An antibody Fv against a HicA family toxin

A histidine sits at the centre of this site, in a short helix crowded with lysine and arginine. The target is a bacterial HicA family toxin from a type II toxin-antitoxin system, and the binder is an antibody Fv. All structures and effects on binding here are model predictions, and experiments might show something different.

Target: MTADQVIDLLVARLVRDKGGTKHQWRKRIGPVRLYSLATHPHCNWAVNPVGTRLEMEAIERLIDDLRISHPIIATER

Starting Fv: VH: QVQLVQSGAEVKKPGSSVKVSCKASGYTFTRHYINWVRQAPGQGLEWMGRVYAGDGDTDYAEKFKKRVTITADKSTSTAYMELSSLRSEDTAVYYCARESSKTGGLDYWGQGTLVTVSS VL: EIVLTQSPDFQSVTPKEKVTITCSANSAIEVVYWYQQKPDQSPKLWVHGTSNLASGVPSRFSGSGSGTDFTLTINSLEAEDAATYYCHHDGDNSATFGGGTKVEIK

Predicted starting complex, target first:
Amino acid sequence: MTADQVIDLLVARLVRDKGGTKHQWRKRIGPVRLYSLATHPHCNWAVNPVGTRLEMEAIERLIDDLRISHPIIATER
Amino acid sequence: QVQLVQSGAEVKKPGSSVKVSCKASGYTFTRHYINWVRQAPGQGLEWMGRVYAGDGDTDYAEKFKKRVTITADKSTSTAYMELSSLRSEDTAVYYCARESSKTGGLDYWGQGTLVTVSS
Amino acid sequence: EIVLTQSPDFQSVTPKEKVTITCSANSAIEVVYWYQQKPDQSPKLWVHGTSNLASGVPSRFSGSGSGTDFTLTINSLEAEDAATYYCHHDGDNSATFGGGTKVEIK
Repeated sequence: MTADQVIDLLVARLVRDKGGTKHQWRKRIGPVRLYSLATHPHCNWAVNPVGTRLEMEAIERLIDDLRISHPIIATER
Repeated sequence: QVQLVQSGAEVKKPGSSVKVSCKASGYTFTRHYINWVRQAPGQGLEWMGRVYAGDGDTDYAEKFKKRVTITADKSTSTAYMELSSLRSEDTAVYYCARESSKTGGLDYWGQGTLVTVSS
Repeated sequence: EIVLTQSPDFQSVTPKEKVTITCSANSAIEVVYWYQQKPDQSPKLWVHGTSNLASGVPSRFSGSGSGTDFTLTINSLEAEDAATYYCHHDGDNSATFGGGTKVEIK
């Protein structure tokens, strides 16, 4: 799974579950930050979402699930 | 360096269509929206719509929704805006602009394409 | 739908004096963007996130505001600042520009 695939999956689920547009959910999620496995061997990625409290909580719940199932993602070429 | 290069000026008759191209380079095309903004002579900026180059997702201004189609071709890194049923009030400079994935601002703009609609 | 009303439409200002441009929304919005456009040029991103200057923008510019009222300020006008300035809102389903404020050197 790549950073792009993470964003696409989050956006699709948030639109399905919360409504709104893909554009706005992409803005709220922001970019995926990738870390070195040398410093982050258990989970090598994070996001820093913005928005209302409810919007951020919705994103963070899905992120928590994805970090459990896909803690290590590929560096995109 | 990020660059957006648009197709050349066009002269069109009322009732016809125009398709303006916007060739992108210097960044990952599939990770950004391209927005289309026009400006009639002596007038302000008017947002028309946008496309996400990665999946073709579009948003259109209500004013243009029935007449505009905005697309992206990943294989050529080129966005397109097609406006149909042209009228004299559609005479304007048409810009494409890249949307920053970090800030949401339109951080790089094409040079503009003048479309003139006259009988 | 969000409508942005800029004021004034036009200002002629003596060099080194302060310029204030306002942008008023018809309902509360979180942030605005500002663009600078000189004659026969494409617009340039000037301010993002209400108050963050884009790269290369001189520190004499500042952006501020919240709710429905936003301001772009030039604290000491320079000749190269003569341009038209647009505020912009990017909402859930659409985006919009203010009508613009043209700034000239007196």

Numbering runs sequentially along each chain. Binder residues are marked HC or LC, for heavy or light chain, and unmarked residues belong to the target.

The histidine is His23. At the start, HC Arg50 and HC Glu99 hydrogen-bond to it, while HC Tyr33 bonds to its backbone and to Arg26. HC Tyr52 lies against Arg26, HC Asp57 lies against Lys22, and HC Asp55 forms salt bridges with both. HC Arg31 pairs with Asp4, LC Asp90 pairs with Lys27, and LC Asp92 engages Thr21, Gln24 and Arg28. Each trial is built on, and compared with, the best design so far, the working design.

The first trial combines HC K102E with LC V31P and ranks better, so both are kept. Neither position, in CDR-H3 and CDR-L1 respectively, holds a steady contact before or after, and LC Asp90 actually loses its salt bridge to Lys27. The contacts do not explain the gain. Removing a lysine near a basic site may help, as may stiffening a loop with proline.

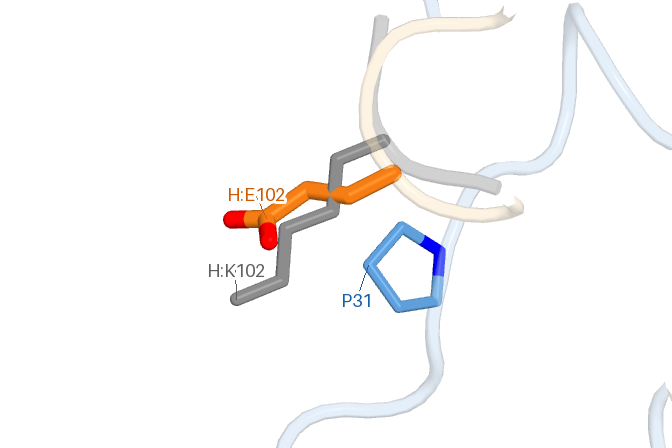
HC K102E is shown with target Pro31, with the old side chain gray, the new one orange and target residues blue. Dashes in these pictures mark polar contacts in a single prediction; some don't hold up in repeat predictions, and the text doesn't count them.

HC Y33F/R50N/D57P/D59N ranks far worse, and the model cannot place the Fv with confidence. Phenylalanine lacks the hydroxyl with which HC Tyr33 bonded to the His23 backbone, and asparagine is much shorter than the arginine that reached His23. Two acids also go, one from beside Lys22. Any of these losses could be responsible.

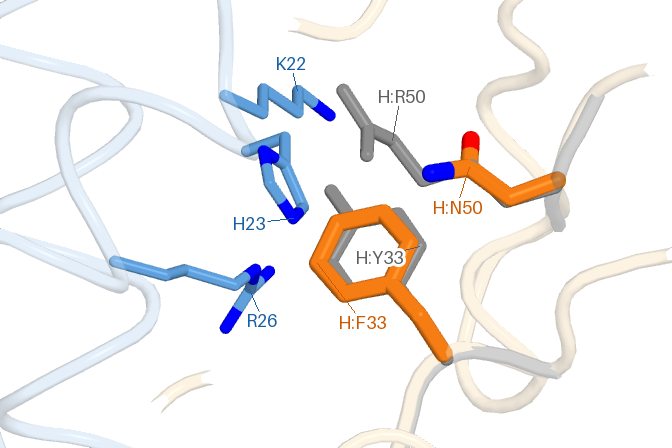
HC Y33F/R50N is laid onto the earlier pose, with Lys22, His23 and Arg26.

With HC Y52E alone, the design ranks far worse and has no reliable pose. An acid might seem a natural partner for Arg26, but the tyrosine in CDR-H2 offered that arginine a flat ring to rest on. The ring probably matters more here than another negative charge.

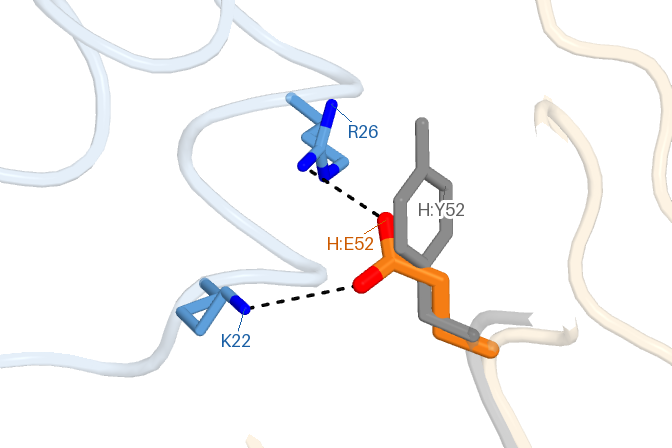
HC Y52E is shown with Lys22 and Arg26.

Next comes HC R31K/R50H/Y52W/D55M, which ranks far worse. No convincing complex emerges, so there are no new contacts to read. The substitutions alter the partners of Asp4 and His23, enlarge the ring against Arg26, and remove the carboxylate bridging Lys22 and Arg26. Their effects cannot be separated.

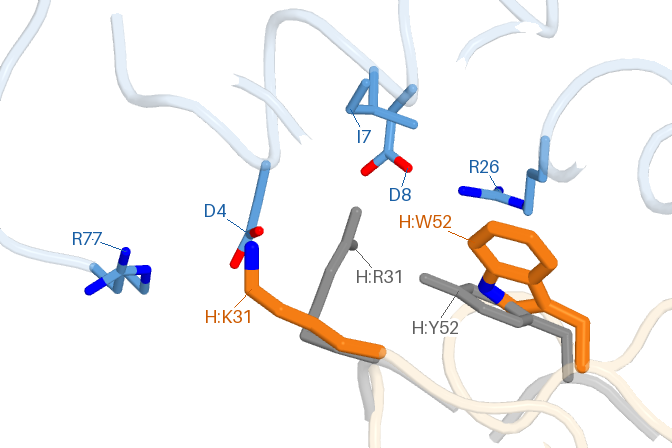
HC R31K/Y52W is laid onto the earlier pose, with Asp4, Asp8 and Arg26.

Pairing HC D57G/E102Y with LC N93D/A95L gives a design that ranks far worse. HC Gly57 gives up the contact with Lys22, and LC Asp92 loses its backbone bond to Thr21, while the new LC side chains find no steady partner. HC Tyr102 reaches Pro31, HC Tyr33 bonds to Arg26 and the Lys27 salt bridge returns, without compensating. The loss beside Lys22 is one plausible cause.

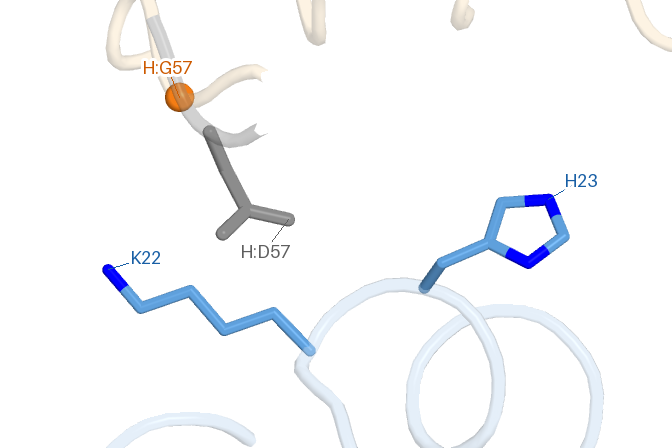
HC D57G is shown with Lys22 and His23.

HC R31S with LC D92L ranks worse. The serine, in CDR-H1, has none of the arginine's hold on Asp4. In CDR-L3, leucine cannot reproduce the aspartate's side-chain bonds to Gln24 and Arg28. The Fv settles into a different pose, with LC Leu92 against Ile7 and Arg26 and its backbone bonded to Asp8, which suggests that the lost polar contacts helped orient it.

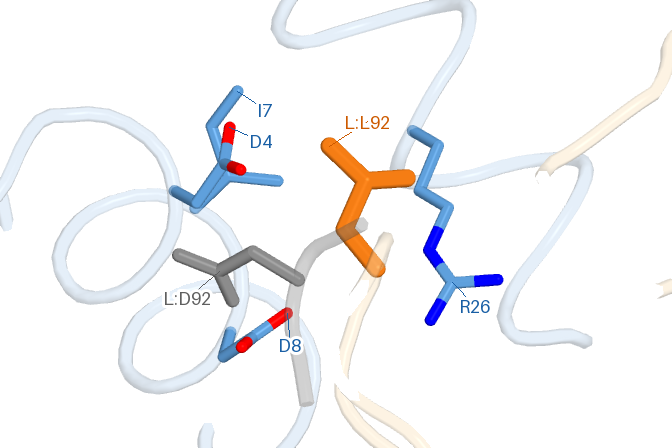
LC D92L is shown with Asp4, Ile7, Asp8 and Arg26, the old binder laid onto the new pose.

When HC R31S is joined instead by LC Y33L, the result ranks worse. The Asp4 salt bridge disappears again, LC Leu33 loses the tyrosine's marginal contact with Lys27, and HC Tyr33 no longer packs against Arg26. The shared serine points to a role for HC Arg31, though neither trial isolates it.

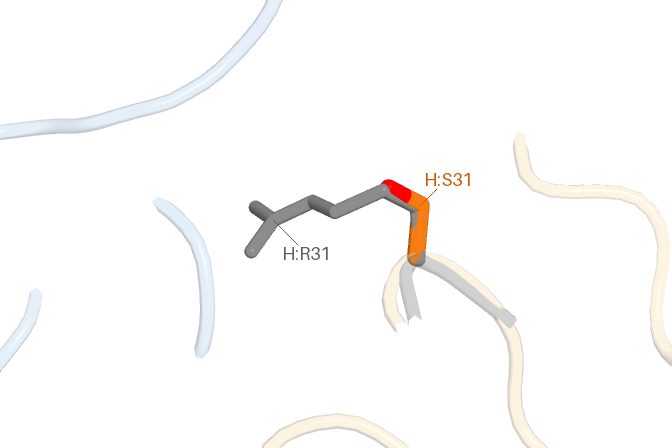
HC R31S is shown with the old binder laid onto the new pose and no target residue close enough to draw.

The combination of HC R31L/R50K and LC D90L/D92E ranks far worse, leaving the pose uncertain. Leucines replace the charged residues at Asp4 and Lys27. The other two swaps preserve charge but change reach and hydrogen-bond geometry at His23 and Gln24, so even they need not be harmless.

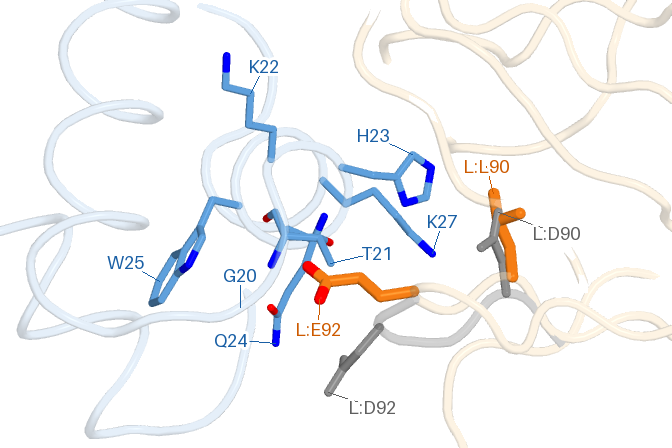
LC D90L/D92E is laid onto the earlier pose, with target residues including Thr21, His23, Gln24 and Lys27.

HC R31Y/R50L together with LC D90T/G91N ranks worse. HC Tyr31 lies against Arg77 instead of pairing with Asp4, and HC Leu50 touches His23 without hydrogen-bonding to it. LC Thr90 bonds to Lys27 and the LC Asn91 backbone to Gln24, but LC Asp92 loosens from Thr21 and Gln24. The new bonds apparently do not repay what is lost.

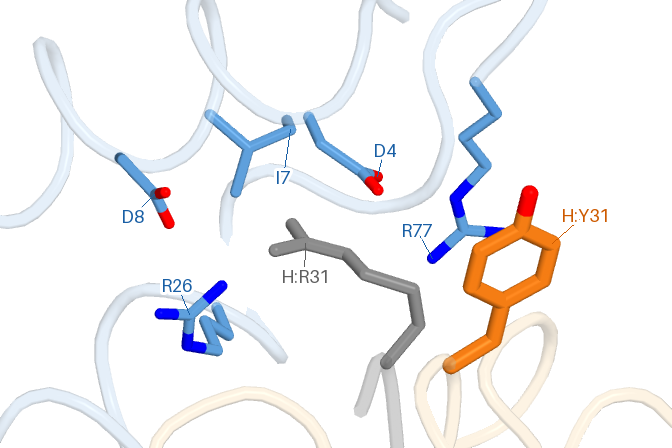
HC R31Y is shown with Asp4, Arg26 and Arg77.

The single substitution HC G104H ranks better and joins the working design. The glycine in CDR-H3 made no steady contact, whereas the histidine packs against Lys27. A lysine has a long hydrocarbon stem that a ring can cover, and this added surface is the likely benefit, since it comes without the loss of other contacts.

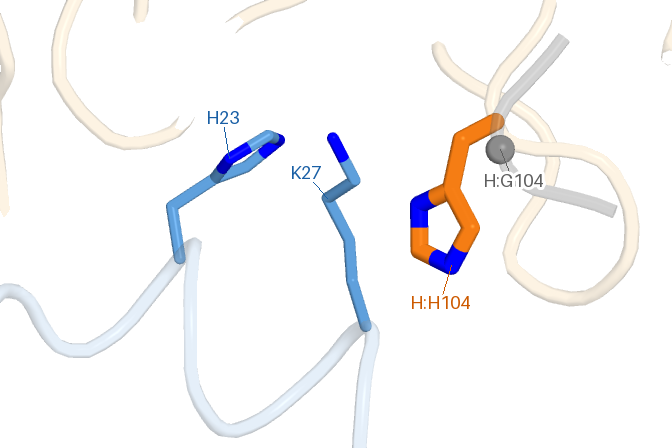
HC G104H is shown with His23 and Lys27.

Two prolines, HC R31P/D57P, make the design rank far worse, with no dependable placement on the target. They remove the charged side chains at Asp4 and Lys22, and may also distort CDR-H1 and CDR-H2, because proline restricts the backbone.

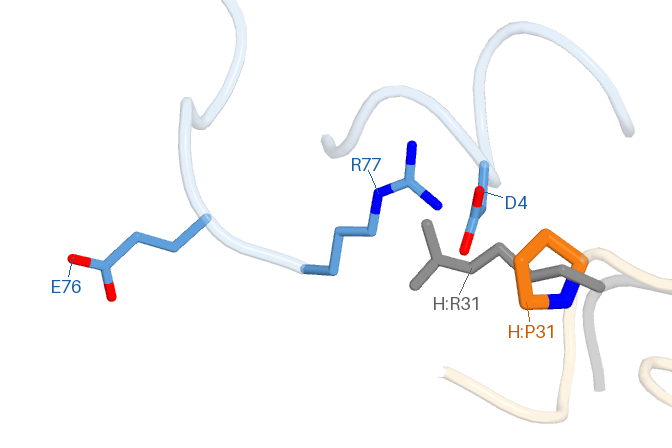
HC R31P is shown with Asp4, Glu76 and Arg77.

The variant HC R31L/R50Y/D59S/H104Y ranks worse. HC Leu31 still touches Asp4 and HC Tyr50 still touches His23, but the salt bridge and hydrogen bond are gone, as are the CDR-L3 backbone bonds to Lys27 and Thr21. HC Ser59 has no steady partner. HC Tyr104 covers both Arg26 and Lys27, so the blame may lie with the lost polar bonds rather than this ring.

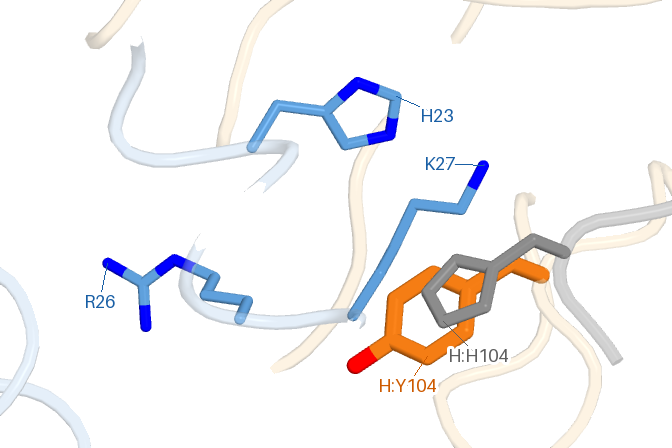
HC H104Y is shown with His23, Arg26 and Lys27.

HC Y52H/T58L plus LC I29V/S94T ranks better, and all four are carried forward. Only HC His52 touches the target, keeping a flat ring against Arg26 where glutamate could not. Around it, HC Tyr33 gains a hydrogen bond to Arg26 and HC Glu102 meets Pro31. Meanwhile CDR-L3 loses some of its hold on Thr21, Gln24 and Lys27, and HC Asp55 comes close to the like-charged Asp8. A better fit around Arg26 is possible, but no one substitution can take the credit.

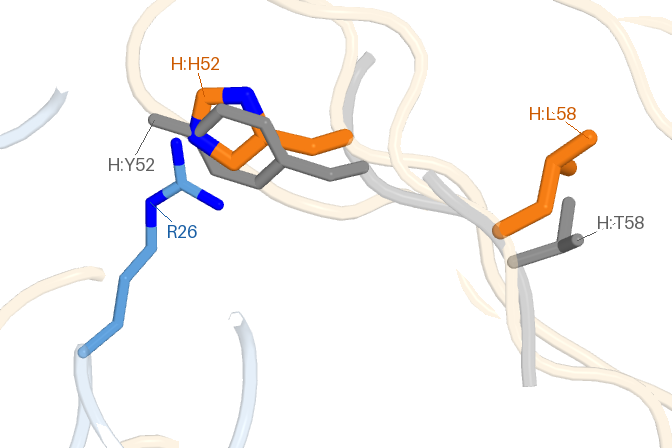
HC Y52H/T58L is shown with Arg26.

On its own, HC E99H ranks worse. The new histidine in CDR-H3 still packs against His23 but loses the glutamate's hydrogen bond. LC Asp90 picks up a bond to His23, and HC His52 one to Arg26, yet neither makes up the difference. A carboxylate accepting a bond from the imidazole seems the better match at this position.

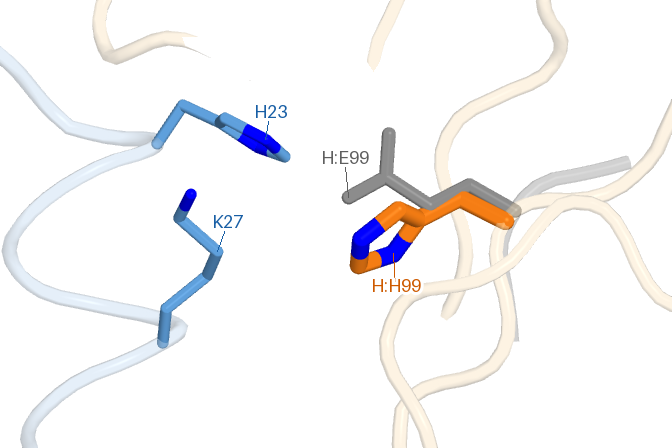
HC E99H is shown with His23 and Lys27.

Changing HC Asp57 to serine, D57S, leaves the design ranking worse. The serine stays against Lys22 and LC Asn93 gains a bond to Gln24, but HC Tyr33 loses its bond to Arg26. The aspartate's negative charge probably helps beside these basic residues even without a formal salt bridge, which also fits the earlier glycine and proline variants.

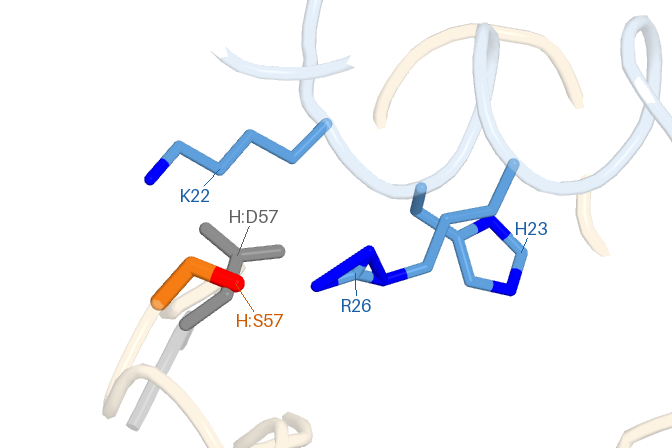
HC D57S is shown with Lys22, His23 and Arg26.

The charge reversal HC D55R ranks far worse. It relieves the close approach to Asp8, but trades the salt bridges with Lys22 and Arg26 for an arginine pressed against Arg26. HC Asp57 takes over those bridges, while HC Tyr33 loses its bonds to His23 and Arg26, and HC Arg31 its bridge to Asp4. Repulsion here appears to unsettle much of the HC interface.

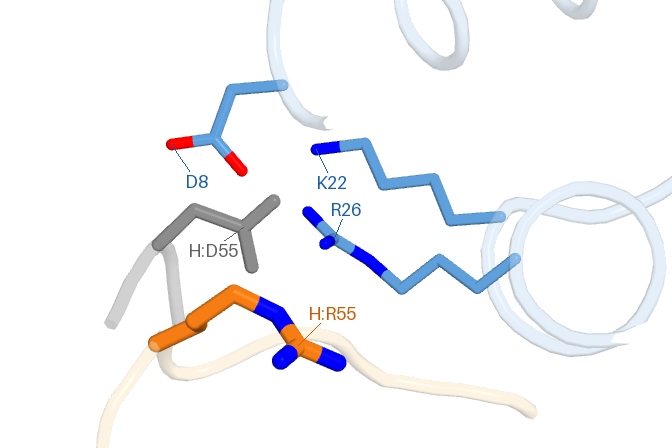
HC D55R is shown with Asp8, Lys22 and Arg26.

With HC E102V, the design ranks about the same, and the glutamate stays. The contact with Pro31 vanishes, and HC Arg31 gains a bond to the Arg77 backbone. Negative charge therefore seems dispensable here, so the first trial's gain may owe more to removing the lysine or to LC Pro31.

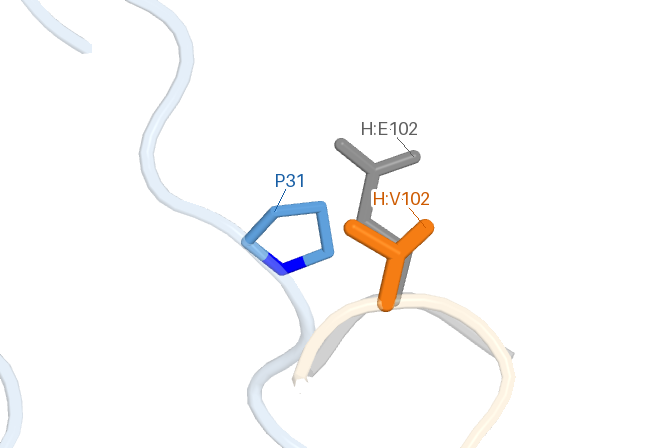
HC E102V is shown with target Pro31.

HC H104D ranks far worse. The aspartate packs against Lys27 but forms no salt bridge with it, and LC Asp90 stops packing against His23 and Lys27, although CDR-L3 regains backbone bonds to Lys27 and Thr21. The contacts hardly explain so large a drop. One possibility is the cost of burying another carboxylate in a region already served by HC Glu99 and LC Asp90.

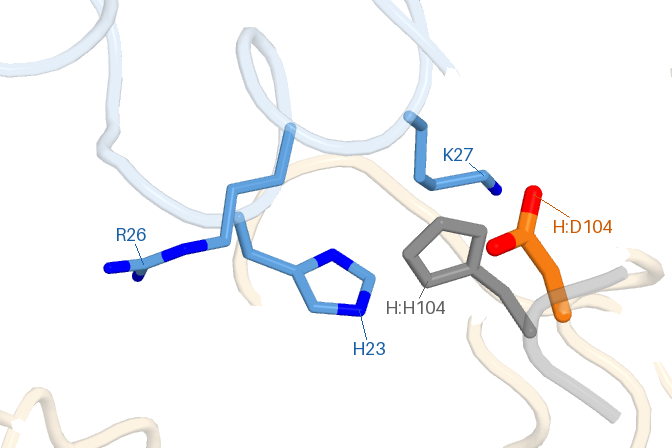
HC H104D is shown with His23, Arg26 and Lys27.

The best design overall is the one from the thirteenth trial, carrying HC Y52H/T58L/K102E/G104H and LC I29V/V31P/S94T. It ranks far better than the start, and its interface is predicted with confidence.

Final Fv: VH: QVQLVQSGAEVKKPGSSVKVSCKASGYTFTRHYINWVRQAPGQGLEWMGRVHAGDGDLDYAEKFKKRVTITADKSTSTAYMELSSLRSEDTAVYYCARESSETHGLDYWGQGTLVTVSS VL: EIVLTQSPDFQSVTPKEKVTITCSANSAVEPVYWYQQKPDQSPKLWVHGTSNLASGVPSRFSGSGSGTDFTLTINSLEAEDAATYYCHHDGDNTATFGGGTKVEIK

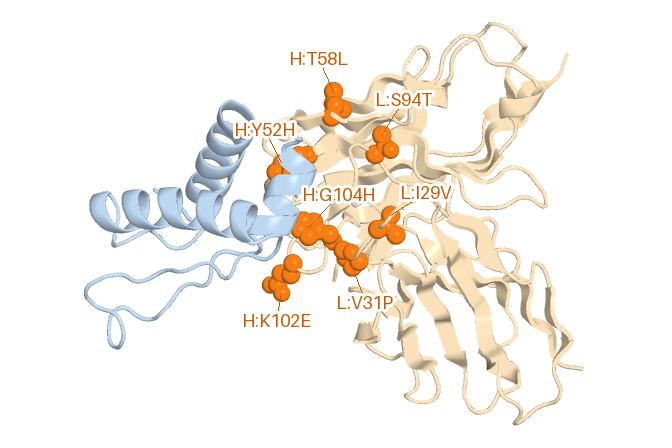
The whole final complex is shown with the target pale blue, the binder pale orange and the side chains that differ from the start as orange spheres.

The predictions favor a binder that surrounds His23 with hydrogen-bonding partners and meets the neighbouring basic residues with both acids and rings. At His23, that means HC Glu99, supported by HC Tyr33 and HC Arg50. Lys22 and Arg26 want aspartates at HC 55 and 57, and Arg26 also wants a flat ring at HC 52, histidine in the best design. Lys27 is served by histidine at HC 104 and a salt bridge from LC Asp90. Arginine at HC 31 suits Asp4, although the case for HC 31, 33 and 50 and LC 90 rests on combined substitutions. HC 102 accepts either glutamate or valine.

The predictions argue against positive charge at HC 55, against trading polar bonds for mere packing, and against adding acids just because the site is basic. At HC 52 and 104, a carboxylate ranks far worse than the ring it replaces.